Client: I have two sequences, a target and a nanobody (VHH) meant to bind it. The target is a hemerythrin-like domain-containing protein from an unclassified member of the Spirochaetota, possibly one domain of a longer chain.
Target: MPFVEWKDELSVGVQSIDAQHKNLLGIINELHDAMQHGKGKDALFSVFEKMSQYADEHFTYEEKILTDHNYPLLAGQKAQHEEFTRKAEEFKEGFDSGRALISVSVLDFLRDWWVSHIAQSDKKYASFLEGKDVK
Starting nanobody: DVQLVESGGGLVQPGGSLRLSCAASGDTSSLNKMGWYRQAPGKQRELVATISSYGRIRYADSVKGRFTISRDNAKNTVYLQMNSLRPEDTAVYYCNAGGPGPDGYLEHYWGQGTLVTVSS

Predicted structure:
């Protein structure tokens, strides 16, 4: 059973965004699998960087769509995206300095944050985008 | 496909300035984000700055206040104004553009790089 599972209830009704959400959860599972198989520090960090870069690109994609359609709650979306970005940079600084390792608590944060963000914040824009021909 | 062409690199004294340009050509309709990374000898490639088509900007802490990124969406060109250059800014600077597509795969395009040398 994967560490984090895509469920159809997480869909926001936009094919491109759903695909990106699935890929993000997949990278989190990749990180978990690498840790469970005892991969070294550099390999774990590489997967974490992959997740962090993908997340930033996803936020950029999502915010463009919401900006183009004048989503009224966009500021809240941006604030949550900034929160994740700050936390991810905090983890990276700890890893780069050797003061911290990629750990179970990092995995728990990633799973909980992404599932909560998708299920709560992203779902709010789903109905707003309905009928606006966003693919 | 997309091609990225950097220009503006060169040799400059500490405290000097350079302006890098990166022009994108080809199928540029999907380029939501453009930016600059750099790689110094013996170091990993690192983010310098990025800018989205709608104005989302990020800078590495090491360049904040000294570098300014800007974008001309009509020309699909991104610029990096580098002021107050230091020897530690010496690197090959790479233009980067793209992001995840509708199928969720990450598509990024990279330029070949332009060398910036800051030397007294």
């Amino acid at each position: 059973m994967p560490f984090v599972e895509w469920k159809d209830e997480l869909s926001v009704g936009v094919q491109s965004i759903d695909a990106q959400h699935k890929n993000l959860l997949g990278i989190i599972n990749e990180l978990h699998d690498a840790m469970q198989h005892g991969k070294g520090k550099d390999a774990l960090f590489s997967v974490f960087e992959k997740m962090s870069q993908y997340a930033d690109e996803h936020f950029t994609y999502e915010e463009k769509i919401l900006t183009d359609h004048n989503y009224p709650l966009l500021a809240g979306q941006k604030a949550q995206h900034e929160e994740f970005t700050r936390k991810a940079e905090e983890f990276k600084e700890g890893f780069d300095s050797g003061r911290a390792l990629i750990s179970v608590s990092v995995l728990d944060f990633l799973r909980d944050w992404w599932v909560s963000h998708i299920a709560q914040s992203d779902k709010k824009y789903a109905s707003f985008l309905e009928g606006k021909d966003v693919k | 496909d997309v091609q990225l062409v950097e220009s503006g690199g060169g040799l400059v004294q500490p405290g000097g300035s350079l302006r890098l340009s990166c022009a994108a050509s080809g199928d540029t309709s999907s380029l939501n984000k453009m930016g600059w990374y750099r790689q110094a000898p013996g170091k990993q490639r690192e983010l310098v700055a990025t800018i989205s088509s709608y104005g989302r900007i990020r800078y590495a802490d090491s360049v904040k206040g000294r570098f300014t990124i800007s974008r001309d969406n009509a020309k699909n060109t991104v610029y990096l104004q580098m002021n107050s250059l230091r020897p530690e800014d010496t690197a090959v600077y790479y233009c980067n553009a793209g992001g995840p597509g509708p199928d969720g795969y990450l598509e990024h395009y990279w330029g070949q790089g332009t060398l910036v040398t800051v030397s007294s």
Where does the nanobody sit?

Consultant: On a helical surface of the target rich in acids, D56, E57 and E63, with Y54, F59, T60, Y61 and K64 around them and Q20 and N23 alongside. Every structure and every verdict on binding here is computed; nothing has been measured. Numbers simply count along each chain, not by an antibody scheme. In the starting binder, CDR1 places N32 against target K64 and K33 by D56 and E57. In CDR2, Y54 covers target T60, E63 and K64, while R56 pairs with D56 and E63. CDR3 adds P100, G104, L106 and H108, mostly around target E57 and Y54.

Client: Start with CDR3: G99->P, G101->D and D103->E together.

Consultant: G99 only grazes target E57, D103 grazes A19 and N23, and G101 has no lasting contact. This mutant comes out behind in the prediction, so the starting binder remains the working design. The mutant has no trustworthy modelled placement, so its contacts can't be read. One inference is that a new acid at 101 suits an acidic surface poorly.

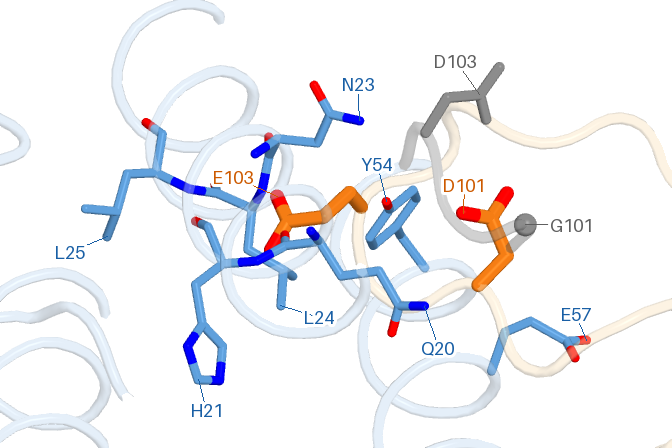
Binder edits G101->D and D103->E near target Q20, N23, Y54 and E57, with old side chains gray, new ones orange and target residues blue. Dashes in these pictures mark polar contacts in a single prediction; the text counts only contacts that most of the models share.

Client: What about G98->L with G104->T?

Consultant: G98 lightly touches target E57, and G104 uses its own backbone to hydrogen-bond with target N23 and Y54. The pair is predicted to impair binding and is dropped. Its placement is also unreliable, but side chains where glycine had none may crowd the loop.

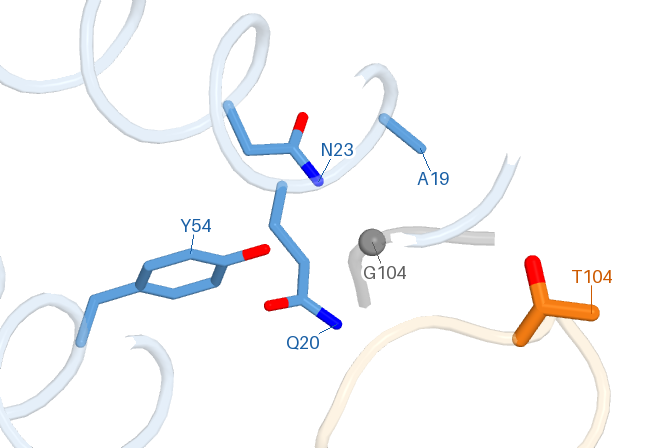
The G104->T edit in the binder, beside target A19, Q20, N23 and Y54.

Client: And S52->R with G101->P?

Consultant: S52, in CDR2, has slight contact with target T60; G101 still touches nothing steadily. Predicted affinity decreases, and the working design stands. No dependable pose shows why. Arginine's bulk in place of a small serine is a possible cause, as is proline's stiffness.

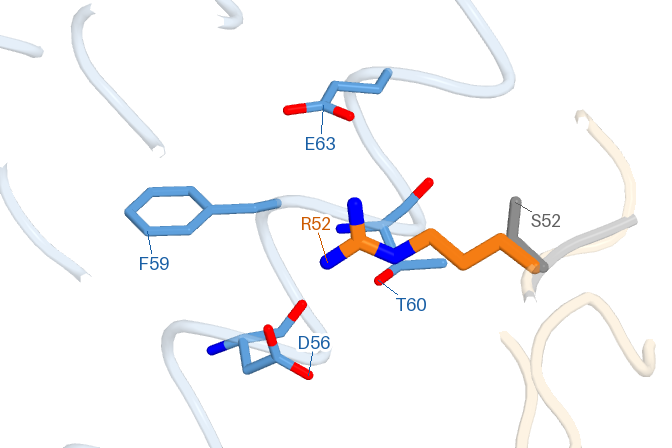
The S52->R edit in the binder, with target D56, F59, T60 and E63 drawn.

Client: Keep position 52 but make it S52->T, and add N32->R.

Consultant: N32 rests against target K64, and S52 is the light neighbor of T60. The mutant comes out behind, and neither edit is kept. Although its contacts are too uncertain to list, arginine would bring a second positive charge towards K64, which may be unfavorable.

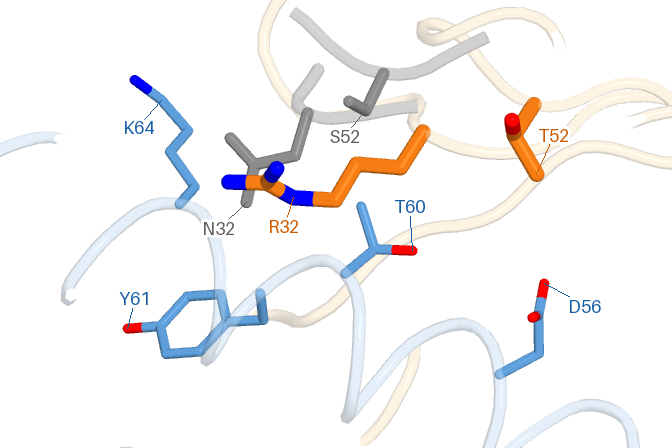
Binder edits N32->R and S52->T near target D56, T60, Y61 and K64.

Client: Suppose N32 becomes greasy instead, N32->V, alongside R56->F.

Consultant: That replaces the asparagine beside target K64 and the arginine that pairs with D56 and E63 and hydrogen-bonds to T60. Binding is predicted to be impaired, so both residues stay as they were. The model can't place this mutant firmly, but losing a positive charge opposite two acids is a plausible cost.

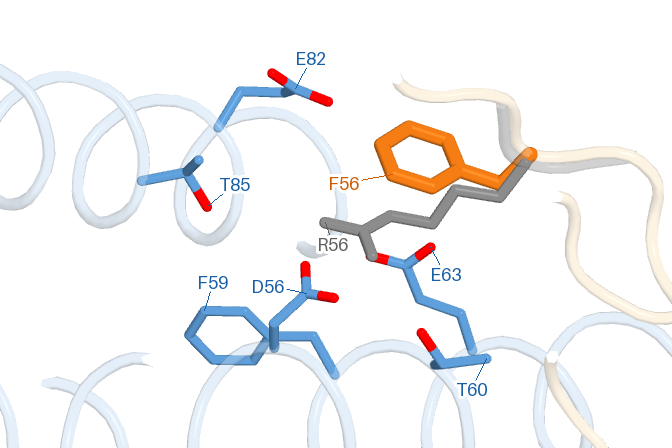
The R56->F edit in the binder, facing target D56, F59, T60 and E63.

Client: Would a different aromatic do, R56->W, with G98->A and Y105->F?

Consultant: R56 has the same charged partners; G98 brushes target E57, and Y105 brushes N23 and Y54. The prediction again favors the working design, which is unchanged. With no reliable pose, the three effects can't be separated, though tryptophan, like phenylalanine, lacks arginine's charge.

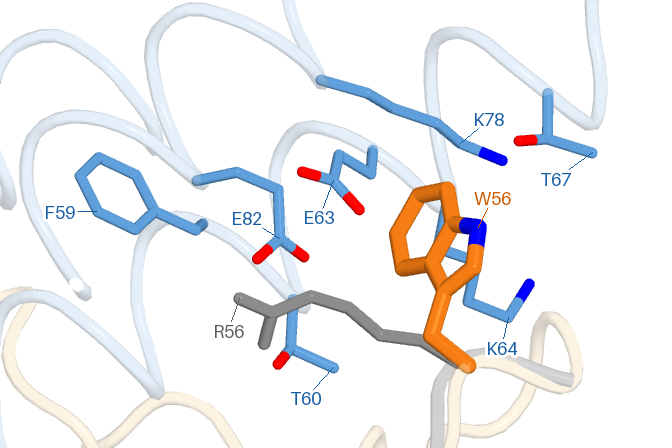
The R56->W edit in the binder, with target F59, T60, E63 and K64 among the residues drawn.

Client: Then an edit that keeps the charge: R58->K, plus G104->S.

Consultant: R58 sits lightly by target D56 and T85, and G104 makes its backbone hydrogen bonds to N23 and Y54. Predicted affinity decreases, and the pair is discarded. Lost charge can't be the explanation at 58. The added side chain at 104 may be, but the placement is too unsure to confirm it.

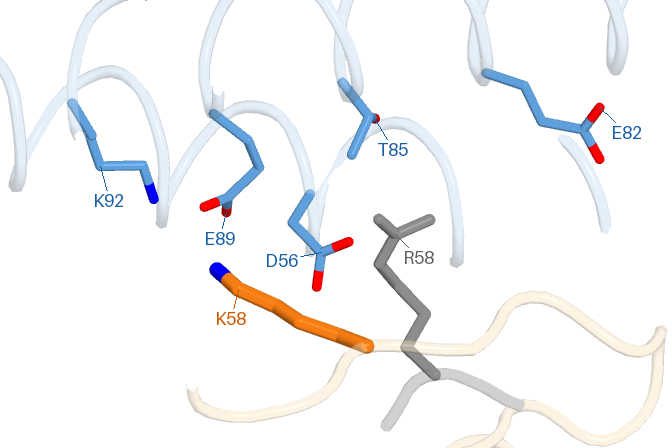
The R58->K edit in the binder, near target D56, E82, T85 and E89.

Client: Next, N32->Q, K33->H and G99->K.

Consultant: N32 leans on target K64; K33 forms salt bridges with D56 and E57 and also lies against T60; G99 just reaches E57. The mutant comes out behind, leaving the working design as it was. Its pose is unreliable and the old contacts don't settle the cause. Glutamine's extra length at 32 might fit less well.

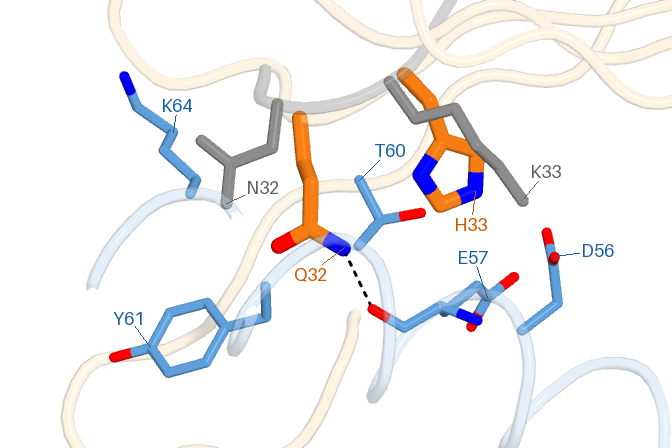
Binder edits N32->Q and K33->H, with target D56, E57, T60, Y61 and K64 drawn.

Client: How about N32->P, Y54->W and P102->K?

Consultant: Besides N32 at target K64, this changes Y54, which covers T60, E63 and K64 and hydrogen-bonds to E63, and P102, which skims S16 and A19. The mutant is predicted to impair binding and isn't carried forward. It has no settled pose. Tryptophan stays aromatic but is bulkier, while proline removes asparagine's polar group; either could hurt.

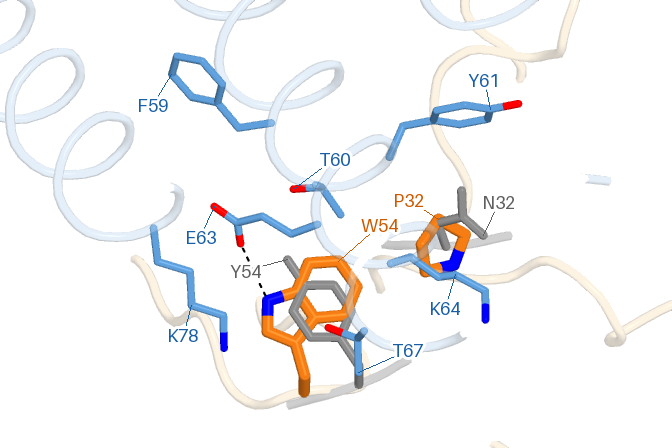
Binder edits Y54->W and N32->P near target T60, Y61, E63 and K64.

Client: Now K33->S together with G98->T.

Consultant: K33 holds those salt bridges to target D56 and E57, and G98 has only light contact with E57. This mutant comes out ahead in the prediction and becomes the working design. S33 now hydrogen-bonds to E57, and T98 rests on it. The side chain of N32 leaves K64, lies against Y61 and hydrogen-bonds to the backbone of E57 and Y61. H108 loses its contact with E57. Small polar groups may suit this spot better than a long lysine, but the two edits aren't separated.

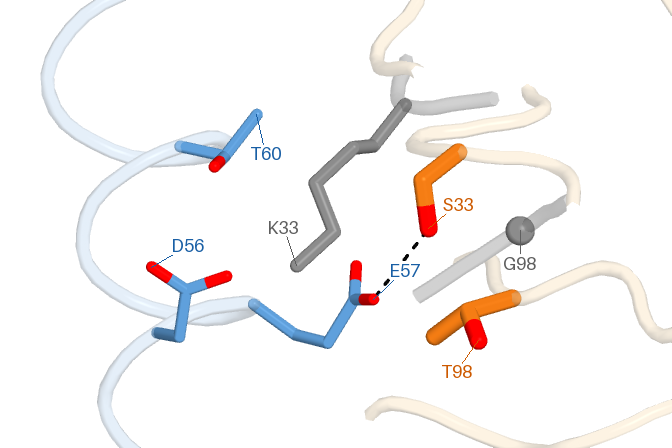
Binder edits K33->S and G98->T around target D56, E57 and T60.

Client: From there, P100->L and L106->G.

Consultant: P100 now lies on target Y61. L106 covers Q20, Y54, E57 and H58, and its backbone hydrogen-bonds to Y54. Predicted affinity decreases by a large margin, so the new working design stays. Though the mutant's pose is unclear, glycine has no side chain to replace leucine's greasy cover, a likely loss.

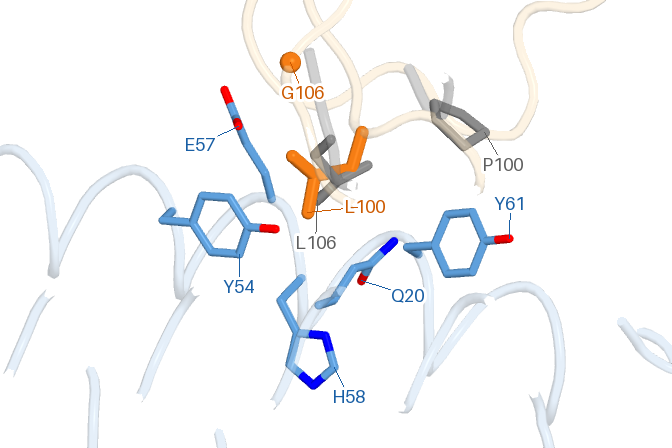
Binder edits P100->L and L106->G beside target Q20, Y54, E57, H58 and Y61.

Client: And S33->I, Y105->R and H108->Q?

Consultant: S33 hydrogen-bonds to target E57, Y105 lies on A19 and N23, and H108 has no steady partner. The mutant comes out behind and is set aside. I33 sits against D56 and E57 without the hydrogen bond, R105 has only light contact with N23 and Y54, and Q108 finds nothing steady. A greasy side chain against two acids is a probable mismatch, though the other edits may contribute.

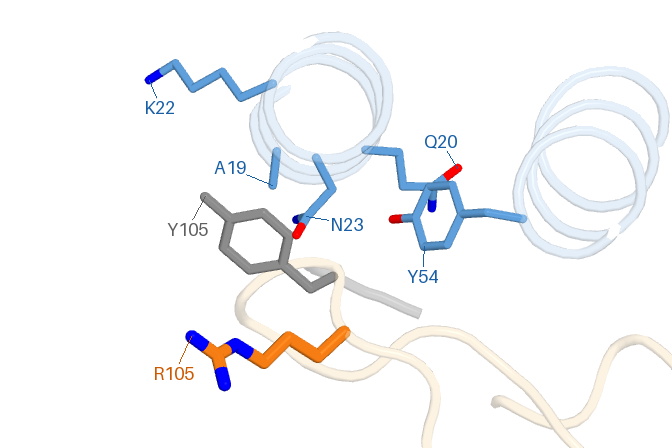
The Y105->R edit in the binder, near target A19, Q20, N23 and Y54.

Client: What if Y105->R comes with S29->F and P100->F instead?

Consultant: Y105 touches target A19 and N23, P100 touches Y61, and S29 touches nothing steadily. Binding is predicted to improve greatly, and all three edits enter the working design. F100 spreads over Q20, Y54, E57, H58 and Y61, whereas F29 and R105 make no steady contact. R56 also gains hydrogen bonds to T60 and the backbone of D56. The broad aromatic contact at 100 is the likeliest contributor, but no mutant tests it alone.

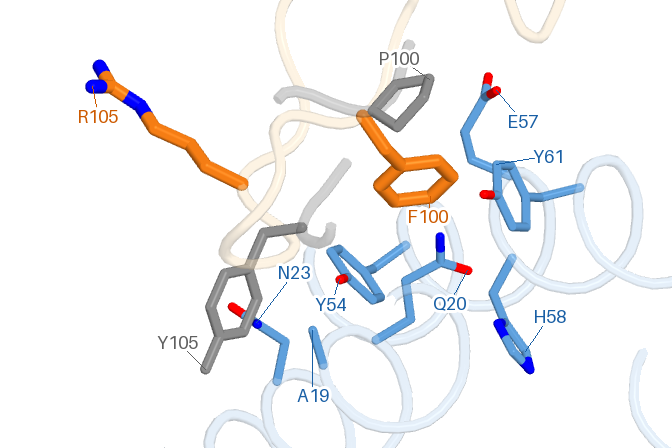
Binder edits P100->F and Y105->R around target Q20, N23, Y54, E57, H58 and Y61.

Client: Turn to S33->D with Y54->S.

Consultant: S33 hydrogen-bonds to target E57. Y54 covers T60, E63 and K64, with hydrogen bonds to E63 and the backbone of T60. The mutant falls far behind in the prediction, and the working design holds. D33 puts a negative charge close to D56 and E57, and S54 reaches nothing steadily. Repulsion and the lost tyrosine contacts both fit the result; their shares are unknown.

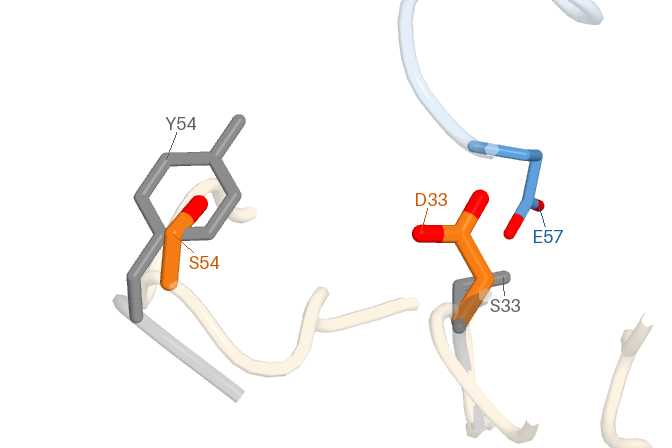
Binder edits Y54->S and S33->D, with target E57 drawn.

Client: Try N32->L, Y54->H and L106->P.

Consultant: The side chain of N32 hydrogen-bonds to target E57 and to the backbone of E57 and Y61. Y54 has the contacts just described, and L106 covers target Y54 and E57. Predicted affinity decreases sharply, so none of the three is kept. The binder shifts on the target: L32 has no steady contact, H54 keeps only T60, and P106 keeps only Y54. Leucine can't replace asparagine's polar bonds, which probably explains part of the loss.

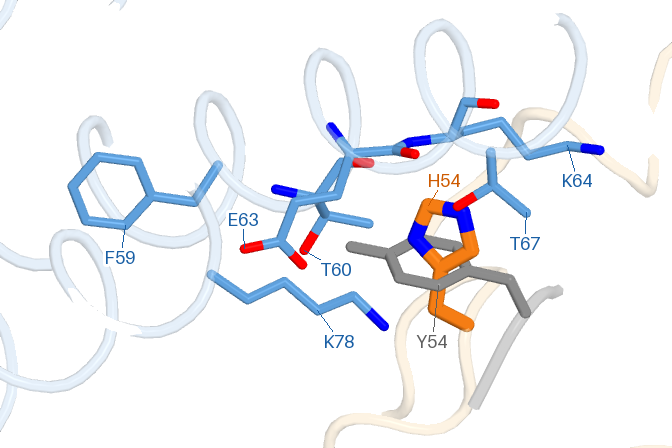
The Y54->H edit in the binder, near target F59, T60, E63 and K64.

Client: Then L31->I, P102->S and H108->N.

Consultant: L31 has no steady contact, P102 skims target A19, and H108 hydrogen-bonds to Q53. The prediction is essentially level, so the working design isn't replaced. I31 still has no steady contact, S102 still skims A19, and N108 loses Q53. That bond may matter little, unless another edit offsets its loss.

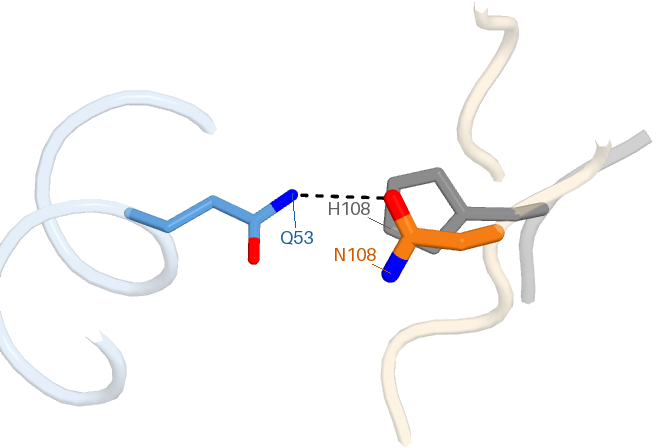
The H108->N edit in the binder, facing target Q53.

Client: And Y54->V, G104->A and L106->A?

Consultant: Y54 makes the same broad contact with target T60, E63 and K64, the backbone of G104 hydrogen-bonds to Y54, and L106 covers Y54 and E57. The mutant is predicted to impair binding severely and is rejected. V54 retains only K64, and A106 only Y54. A104 keeps its backbone bond and adds contact with A19 and Q20, yet that doesn't rescue the mutant. Smaller side chains at 54 and 106 probably leave too little cover.

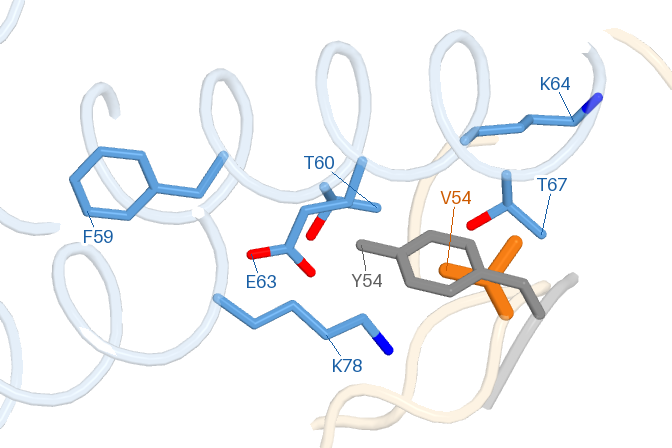
The Y54->V edit in the binder, with target T60, E63 and K64 among the residues drawn.

Client: Which design stands at the end?

Consultant: The one carrying S29->F, K33->S, G98->T, P100->F and Y105->R, predicted to bind far better than the starting nanobody.
Final nanobody: DVQLVESGGGLVQPGGSLRLSCAASGDTFSLNSMGWYRQAPGKQRELVATISSYGRIRYADSVKGRFTISRDNAKNTVYLQMNSLRPEDTAVYYCNATGFGPDGRLEHYWGQGTLVTVSS

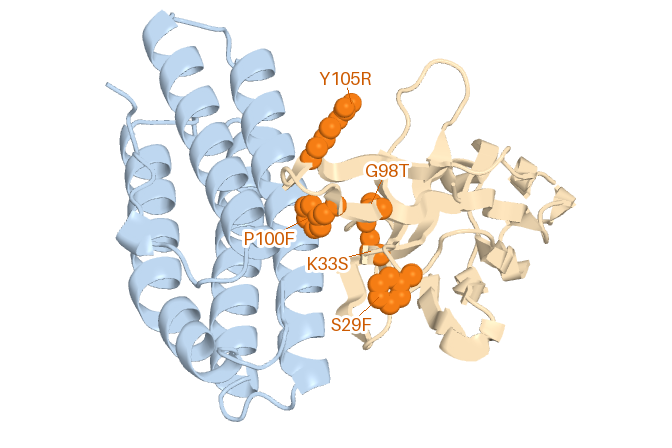
The whole final complex, target pale blue and binder pale orange, with side chains that differ from the start as orange spheres.

Client: So what does this target want from a binder?

Consultant: The predictions favor a polar CDR1 tip, a tyrosine and an arginine in CDR2, and a greasy CDR3. At 32, asparagine bonds with target E57 and Y61, and every replacement loses, always alongside other edits. At 33, small, polar serine looks best beside E57; isoleucine and aspartate both sit in losing mutants. Position 54 favors tyrosine over tryptophan, serine, histidine or valine, as it covers T60, E63 and K64. Position 56 favors arginine, whose charge answers D56 and E63.

In CDR3, threonine at 98 appears to suit E57, phenylalanine at 100 gives broad cover, and leucine at 106 is worth keeping, since glycine, proline and alanine all come with large losses. Glycine at 104 also looks safest. Things to avoid are new acids near D56 and E57, greasy groups replacing the polar ones at 32 and 33, and shrinking 54 or 106. Positive charge alone isn't the answer: the predictions favor giving up lysine at 33 but keeping arginine at 56. Most edits were combined, so these are leanings, not separate proofs.